Scientist: The surface this nanobody covers on a bacterial DUF6915 domain-containing protein is mostly helical, with one short loop, and mixes hydrophobic side chains with charged, largely acidic ones.

The target sequence is: MKFEEHCQESIELFGAPWPEVHKWLDEFAGQEPYGMRHRHLRHHEEGIAEAGRLFGKDAEAVARQHILSDLKLEGWTESDPFPKNSEHYRKIGLW

The starting nanobody is: QWQLVESGGGLVQAGGSLRLSCTASGFTLGDYDVAWYRQTAGNEREWVAFIEDGGWTAYAKSVKGRFTISRDNAKNTVYLQMNSLKPEDTAVYYCATEPWGDDRGAPFLYWGQGTPVTVSS

Predicted complex (target, then binder):
Amino acid sequence: MKFEEHCQESIELFGAPWPEVHKWLDEFAGQEPYGMRHRHLRHHEEGIAEAGRLFGKDAEAVARQHILSDLKLEGWTESDPFPKNSEHYRKIGLW
Amino acid sequence: QWQLVESGGGLVQAGGSLRLSCTASGFTLGDYDVAWYRQTAGNEREWVAFIEDGGWTAYAKSVKGRFTISRDNAKNTVYLQMNSLKPEDTAVYYCATEPWGDDRGAPFLYWGQGTPVTVSS
């Protein structure tokens, strides 16, 4: 999803745009060597915990929703495992 | 040294208008996203409005349709036009920048000192 779409989702669900969380999660989007695989760096349970440490506990829900929205656009459903960390992404091989 | 200075606050009757300014010195404000927040005594700061460096804007539900955020990069300034003011808009208003997009991912917010707004009934 685009930055603006994530921000609008956060406004609707959490009452504020949380741009700092969305930009942090996507910091490496489109950069070598990450490209479209930038999600492996931060879009997982360990990344959610780190967002909470950096931006406060309330940022964890924002980060989780951002990741879920991205995964669902790629075909993730509730029957799929939620990524735990970078190694788990490599084992899943789908996102 | 980076500074943000808010101005334009004051006392206004309900239904009135004010324009707040957020002027930066020491850096180019147009390179950053800017948000307005407000705070009443004893409460946490509440997000009001946001303008992305690319021009996209968003507003809190309580102010949408009444407030407009804009920027003038030539003056290194972001504005908050507040129309149809209500007593519940009474607060100290702050502007803030979120200076990222660098490769370090640093979560920095830089705040001004605030400008008080009082809306009388």

Colleague: All the structures and binding effects here are computed predictions, not laboratory measurements. Numbering runs sequentially along each chain, with no antibody scheme. Each design is compared with the parent sequence, meaning the best so far.

Scientist: Take F50E/E52I, in the binder's CDR2. Phe50 rests against target Phe3, Pro17 and Pro19, while Glu52 touches target Phe3 and lies near the like-charged Glu4. Is binding up, down or flat?

Colleague: Predicted to be far down, with no reliable placement of the binder. Putting a charge against the hydrophobic patch that Phe50 covers is a likely cost, though the two substitutions aren't separated.

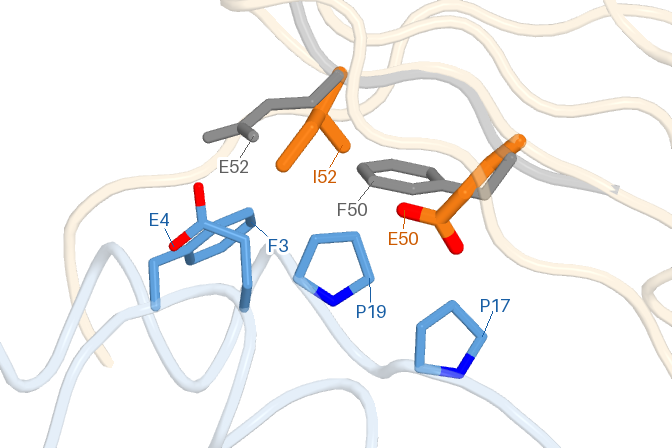
F50E/E52I is overlaid on the parent's pose, with old side chains gray, new ones orange, and target Phe3, Glu4, Pro17 and Pro19 blue. These views use one predicted model apiece and draw its polar contacts as dashes; the description keeps to bonds found in a majority of the models.

Scientist: In CDR1, Asp33 forms a salt bridge with target Lys23, and in CDR3, Arg104 grazes target Glu27. Would D33P/R104Y be a gain or a loss?

Colleague: A predicted loss, and the binding geometry is uncertain. Proline cannot replace the salt bridge and also restricts the backbone, either of which could contribute.

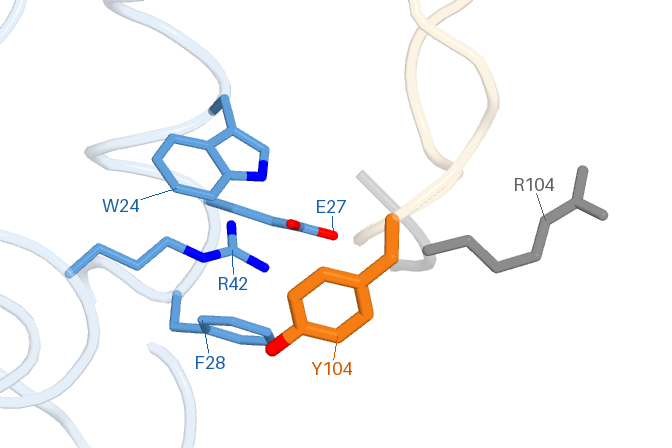
R104Y is overlaid on the parent's pose near target Trp24, Glu27, Phe28 and Arg42.

Scientist: Pro107 in CDR3 leans on target Phe55. After P107I, does the nanobody bind more or less avidly?

Colleague: Apparently neither; modelled binding looks unchanged, so the parent sequence stays. Ile107 still meets Phe55, although binder Glu98 loses its packing against target Glu20. Either nonpolar side chain seems to suit that ring.

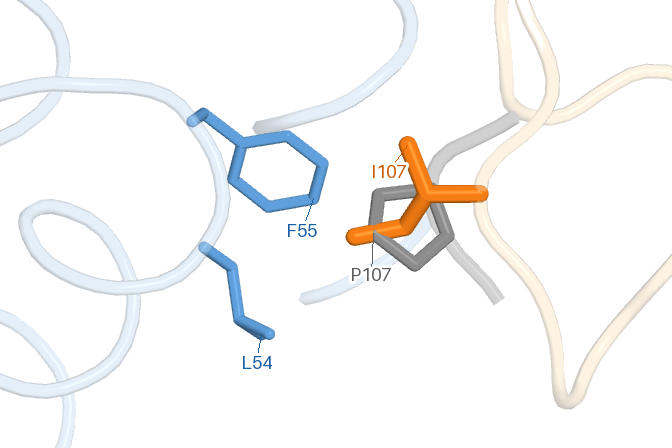
P107I is shown beside target Leu54 and Phe55.

Scientist: Consider W56R/W100M. Trp56 in CDR2 covers target Glu4 and Cys7, and Trp100 in CDR3 spans target Pro19, Glu20, Lys23 and Phe55. Does this raise, lower or preserve binding?

Colleague: Lowers it, in the prediction, leaving no dependable contacts to read. Two broad rings become narrow, flexible chains, which probably cover the helices less well.

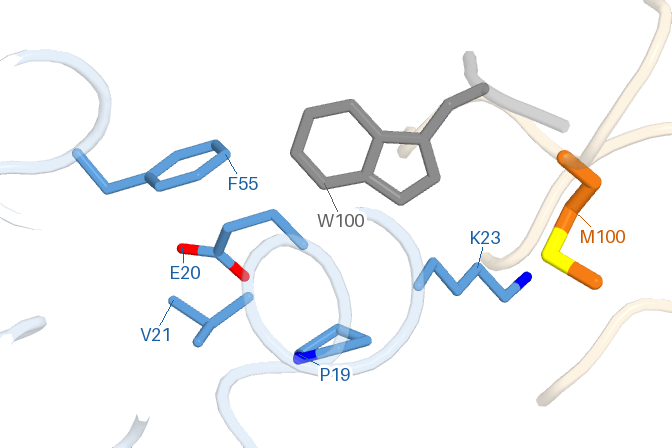
W100M is superimposed on the parent's pose by target Pro19, Glu20, Lys23 and Phe55.

Scientist: Binder Phe50 sits on the hydrophobic patch, Tyr59 brushes target Ile11, and binder Asp102 lies near target Glu27, another acid. Does F50T/Y59F/D102S make the association less stable?

Colleague: Yes, it is computed to be less stable, and no clear arrangement emerges. Any relief from removing the acid may be outweighed by threonine's poor reach across the patch.

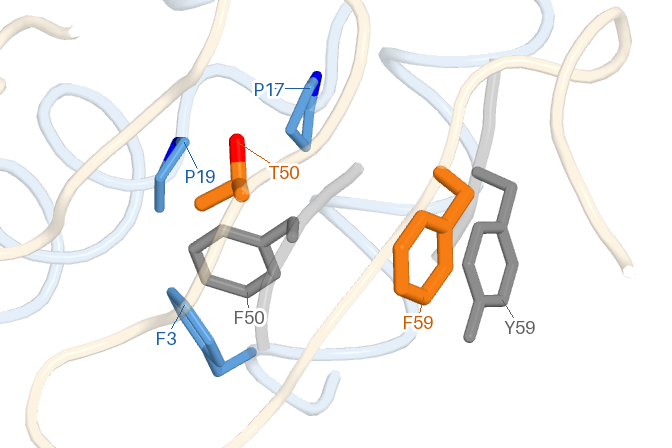
F50T/Y59F is shown with target Phe3, Pro17 and Pro19.

Scientist: F50I/E52Y/G105W changes both CDR2 residues on target Phe3, plus Gly105 in CDR3, which has no lasting contact. Is binding enhanced?

Colleague: No, it is expected to be greatly diminished, and the binder's position is unresolved. Branched isoleucine may fit the patch poorly, or the added rings may crowd their surroundings.

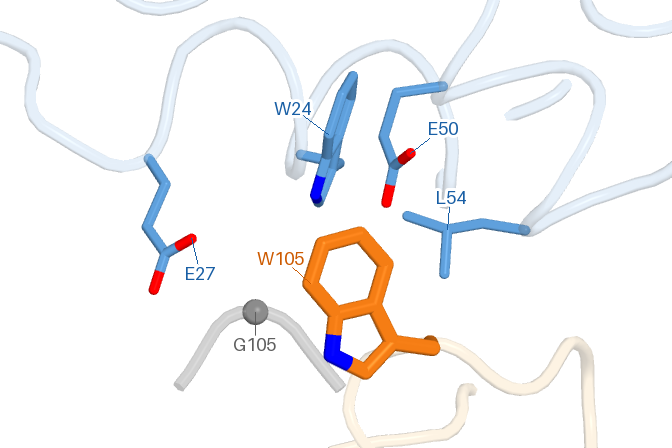
G105W is overlaid on the parent's pose near target Trp24, Glu27, Glu50 and Leu54.

Scientist: E52I/W56K/W100D replaces the binder's acid beside target Glu4 and its tryptophans over target Cys7 and Glu20. Up, down or flat?

Colleague: Far down, by prediction, without a trustworthy complex. Both rings are gone again, and Asp100 would bring negative charge near target Glu20. Either could hurt.

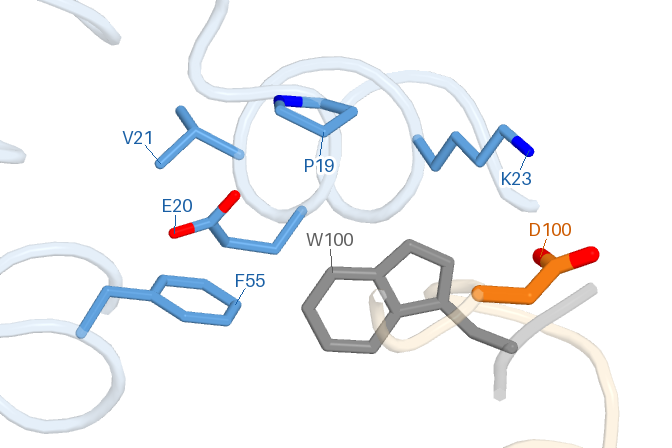
W100D is placed on the parent's pose beside target Pro19, Glu20, Lys23 and Phe55.

Scientist: Neither Gly105 nor Leu109 in CDR3 touches the target consistently. Would G105P/L109W be a gain or a loss?

Colleague: A large predicted gain, and this becomes the parent sequence. Trp109 lies against target Pro19 and Glu20 and hydrogen-bonds to Glu20, while Pro105 makes no steady contact. Binder Glu98 gains a salt bridge to target Lys23, binder Glu52 now presses on target Glu4, and binder Trp100 leaves Glu20. The indole's longer reach is a plausible cause, but proline may also help by stiffening the loop.

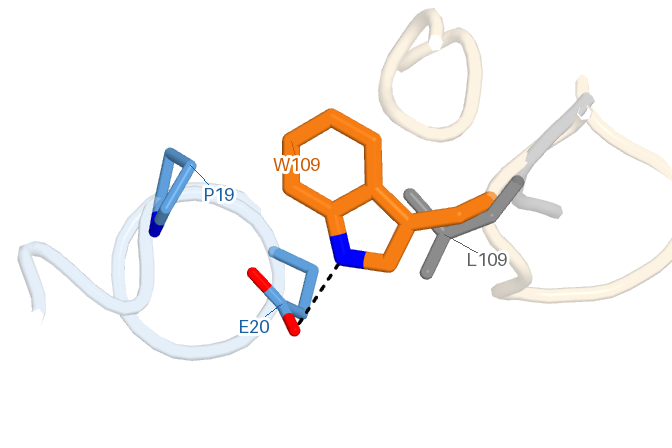
L109W is shown with target Pro19 and Glu20.

Scientist: Binder Trp56 still covers target Glu4 and Cys7. After W56Y alone, does the nanobody bind more or less avidly?

Colleague: Much less avidly, the prediction suggests. Tyr56 touches the same residues, so its own contacts don't explain the drop. Elsewhere, binder Glu52 loses its packing on target Glu4, and binder Glu98 loses target Pro19 and the Lys23 salt bridge. The larger ring may help seat the whole interface.

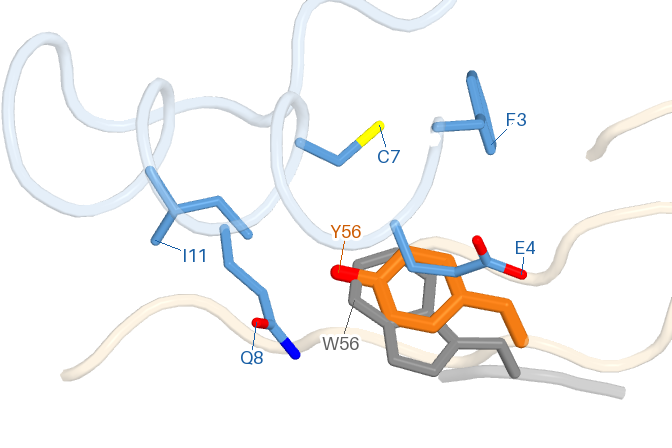
W56Y is shown among target Phe3, Glu4, Cys7, Gln8 and Ile11.

Scientist: Consider F50W, at the binder residue lying on target Phe3, Pro17 and Pro19. Does it raise, lower or preserve binding?

Colleague: It sharply lowers predicted binding, and the binder finds no convincing placement. Tryptophan is still aromatic and largely nonpolar, so the likely problem is too much rigid bulk.

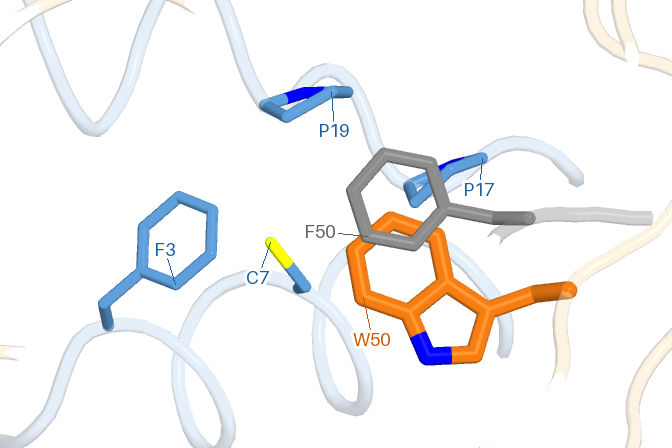
F50W is shown with target Phe3, Cys7, Pro17 and Pro19.

Scientist: Binder Glu52 contacts target Phe3 and Glu4, acid against acid. Does E52T make the association less stable?

Colleague: No, the modelled association becomes more stable, and E52T is carried forward. Thr52 only skims Phe3, and binder Trp100 picks up packing against target Lys23. Removing the repulsion from Glu4 seems worth more than the contact given up.

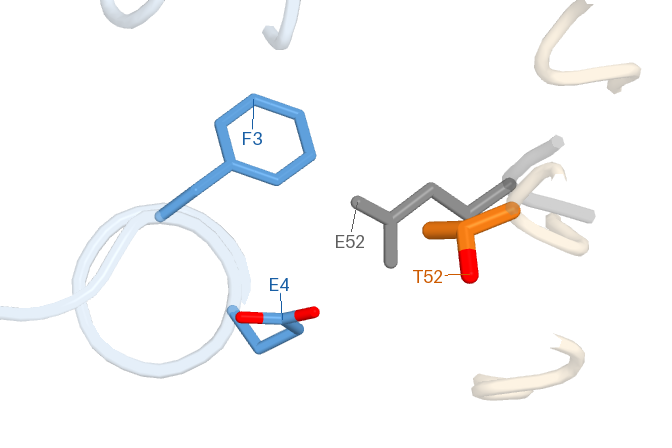
E52T is shown beside target Phe3 and Glu4.

Scientist: Now F50M/A58S/E98L. Binder Phe50 covers its patch, and Ala58 lightly touches target Gln8 and Ile11. Binder Glu98 lies on target Pro19 and Glu20, hydrogen-bonds to the Glu20 backbone and pairs with Lys23, while sitting near Glu20's negative charge. Is binding enhanced?

Colleague: Yes, it is predicted to be enhanced, and all three enter the parent sequence. Met50 keeps both target prolines but loses Phe3, Ser58 grazes Ile11, and Leu98 nestles against target Pro19, Glu20 and Lys23. Binder Pro107 gains target Trp24 and binder Phe108 gains target Phe55, though framework Glu44 comes near the like-charged target Asp58. Leucine may retain the packing without repelling Glu20, but no single substitution can take the credit.

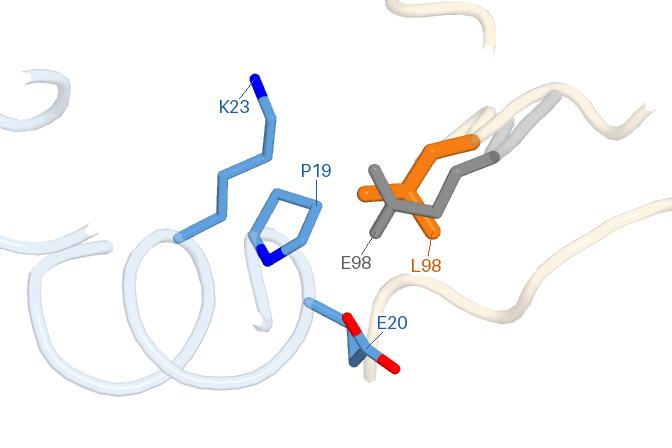
E98L is shown with target Pro19, Glu20 and Lys23.

Scientist: Binder Asp33 pairs with target Lys23, Trp100 now rests on target Lys23, Trp24 and Glu27, and binder Ala106 just reaches target Trp24, Leu54 and Phe55. Up, down or flat after D33R/W100I/A106L?

Colleague: Computed binding is far down, with no settled geometry. Arginine would face a positive lysine, and isoleucine offers less surface than tryptophan. Both are plausible costs.

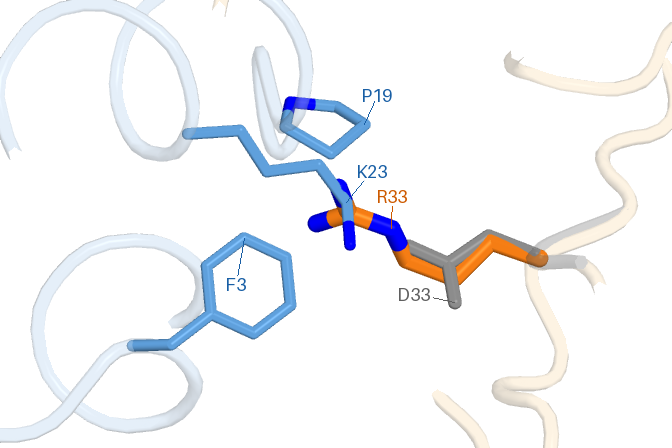
D33R is overlaid on the parent's pose near target Phe3, Pro19 and Lys23.

Scientist: D33K/F108W changes that same salt-bridging aspartate and binder Phe108, which sits against target Leu54 and Phe55. A gain or a loss?

Colleague: A large predicted loss, again without a reliable structure. That fits repulsion between a positive residue 33 and target Lys23, although the bigger ring at 108 could also be responsible.

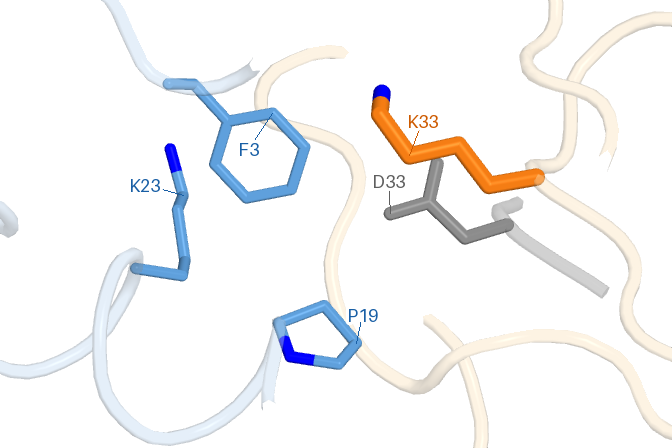
D33K is shown with target Phe3, Pro19 and Lys23.

Scientist: Binder Leu98 touches target Pro19, Glu20 and Lys23. After L98R, does the nanobody bind more or less avidly?

Colleague: Far less avidly, as modelled. Arg98 touches target Glu20 and Phe55, making a salt bridge to the first and a hydrogen bond to the backbone of the second, but the binder shifts. Its Thr52, Asp53 and Trp100 gain contacts with target Phe3, Lys23 and Phe55, respectively, while its Pro107 loses target Glu20 and Trp24. New charge pairs apparently don't repay the disturbed fit.

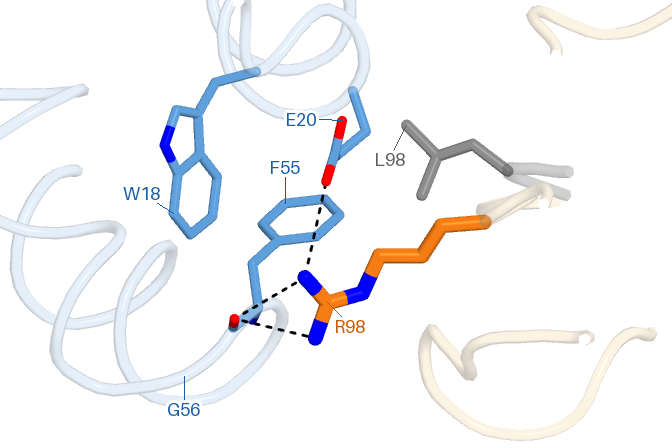
L98R is shown with the parent laid onto the new pose, near target Trp18, Glu20, Phe55 and Gly56.

Scientist: Consider T52G/F108M. Binder Thr52 skims target Phe3, and binder Phe108 meets target Leu54 and Phe55. Does it raise, lower or preserve binding?

Colleague: It lowers predicted binding greatly. Neither new residue keeps a stable hold on the target. Losing the phenyl ring's packing is a likely cost, and glycine may also loosen CDR2.

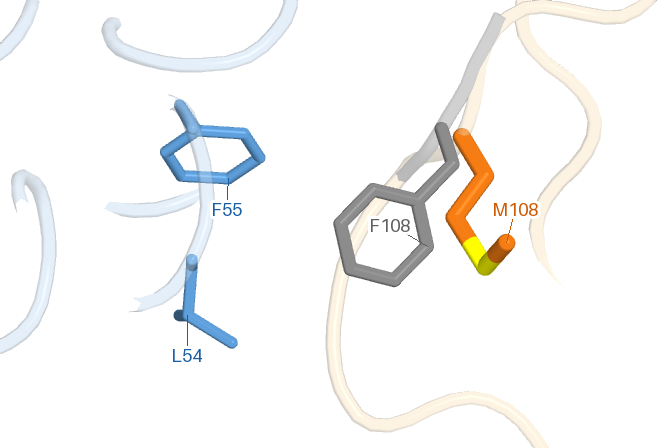
F108M is shown beside target Leu54 and Phe55.

Scientist: L98R/A106V changes the binder's leucine on target Pro19, Glu20 and Lys23, and its alanine at the edge of target Trp24, Leu54 and Phe55. Does the association become less stable?

Colleague: Yes, much less stable in the prediction. Arg98 retains only Glu20. Val106 settles on Leu54 and Phe55, but binder Phe108 loses both, so valine may merely displace a useful contact. Arginine at 98 is already unfavorable alone.

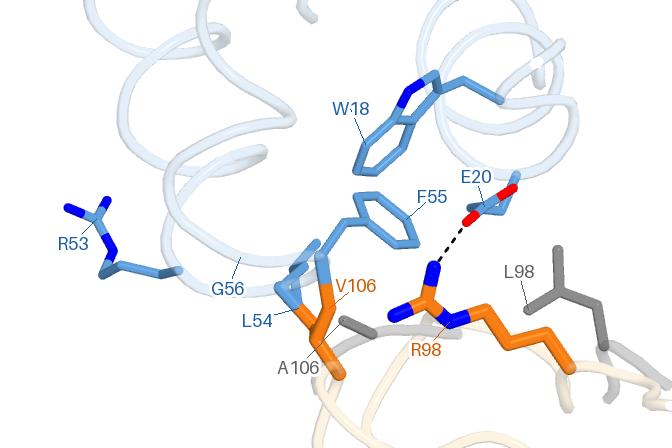
L98R/A106V is shown with the parent laid onto the new pose, near target Trp18, Glu20, Leu54 and Phe55.

Scientist: Binder Thr52 and Pro105 lightly touch target Phe3 and Trp24, respectively, while binder Pro107 lies against target Glu20, Trp24 and Phe55. Is binding enhanced by T52M/P105Y/P107E?

Colleague: No, it is expected to be greatly diminished, and the placement is uncertain. Glu107 would put a charge among aromatic rings and near Glu20, and losing two prolines may relax CDR3.

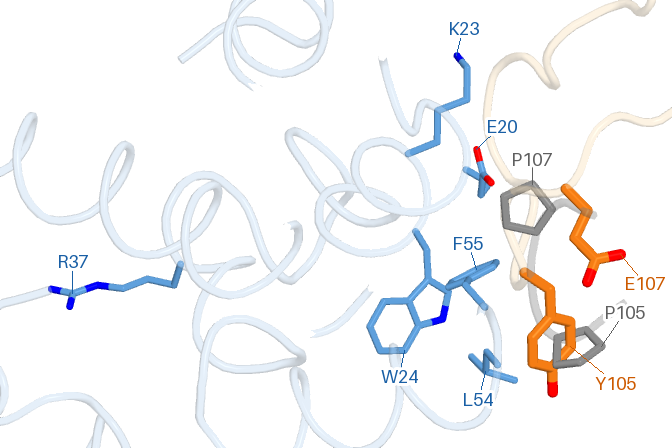
P105Y/P107E is shown with target Glu20, Lys23, Trp24 and Phe55.

Scientist: Which design ranks highest overall?

Colleague: The one carrying F50M/E52T/A58S/E98L/G105P/L109W. It is predicted to bind far better than the start, with a confidently modelled interface.

Its sequence is: QWQLVESGGGLVQAGGSLRLSCTASGFTLGDYDVAWYRQTAGNEREWVAMITDGGWTSYAKSVKGRFTISRDNAKNTVYLQMNSLKPEDTAVYYCATLPWGDDRPAPFWYWGQGTPVTVSS

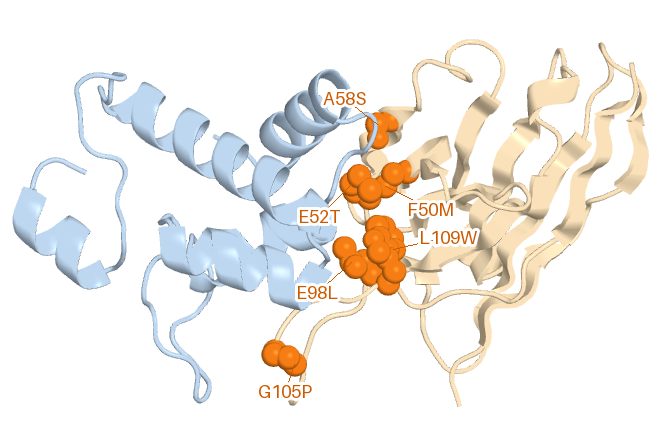
The final complex shows the target in pale blue and the binder in pale orange, with side chains that differ from the start as orange spheres.

Scientist: So what does this target want from a binder?

Colleague: The predictions favor well-fitted nonpolar packing around a salt bridge from binder Asp33 to target Lys23. On one side, framework Trp47, never varied here, covers target Ile11, Ala16 and Pro17. Binder Trp56 covers target Glu4 and Cys7, where even tyrosine falls short. Binder position 50 suits methionine or phenylalanine against the target's prolines, and 52 suits a small, neutral threonine.

In CDR3, they favor Leu98 and Trp109 over target Pro19 and Glu20, and Trp100 across target Lys23, Trp24 and Glu27. Target Phe55 is best met by a nonpolar residue at binder 107, with Phe108 beside it also covering target Leu54.

They disfavor tryptophan at binder 50, arginine at 98 and an acid facing target Glu4. With less certainty, because those substitutions come in combinations, they also argue against positive charge at 33, acids at 50, 100 or 107, and giving up the rings at 100 and 108.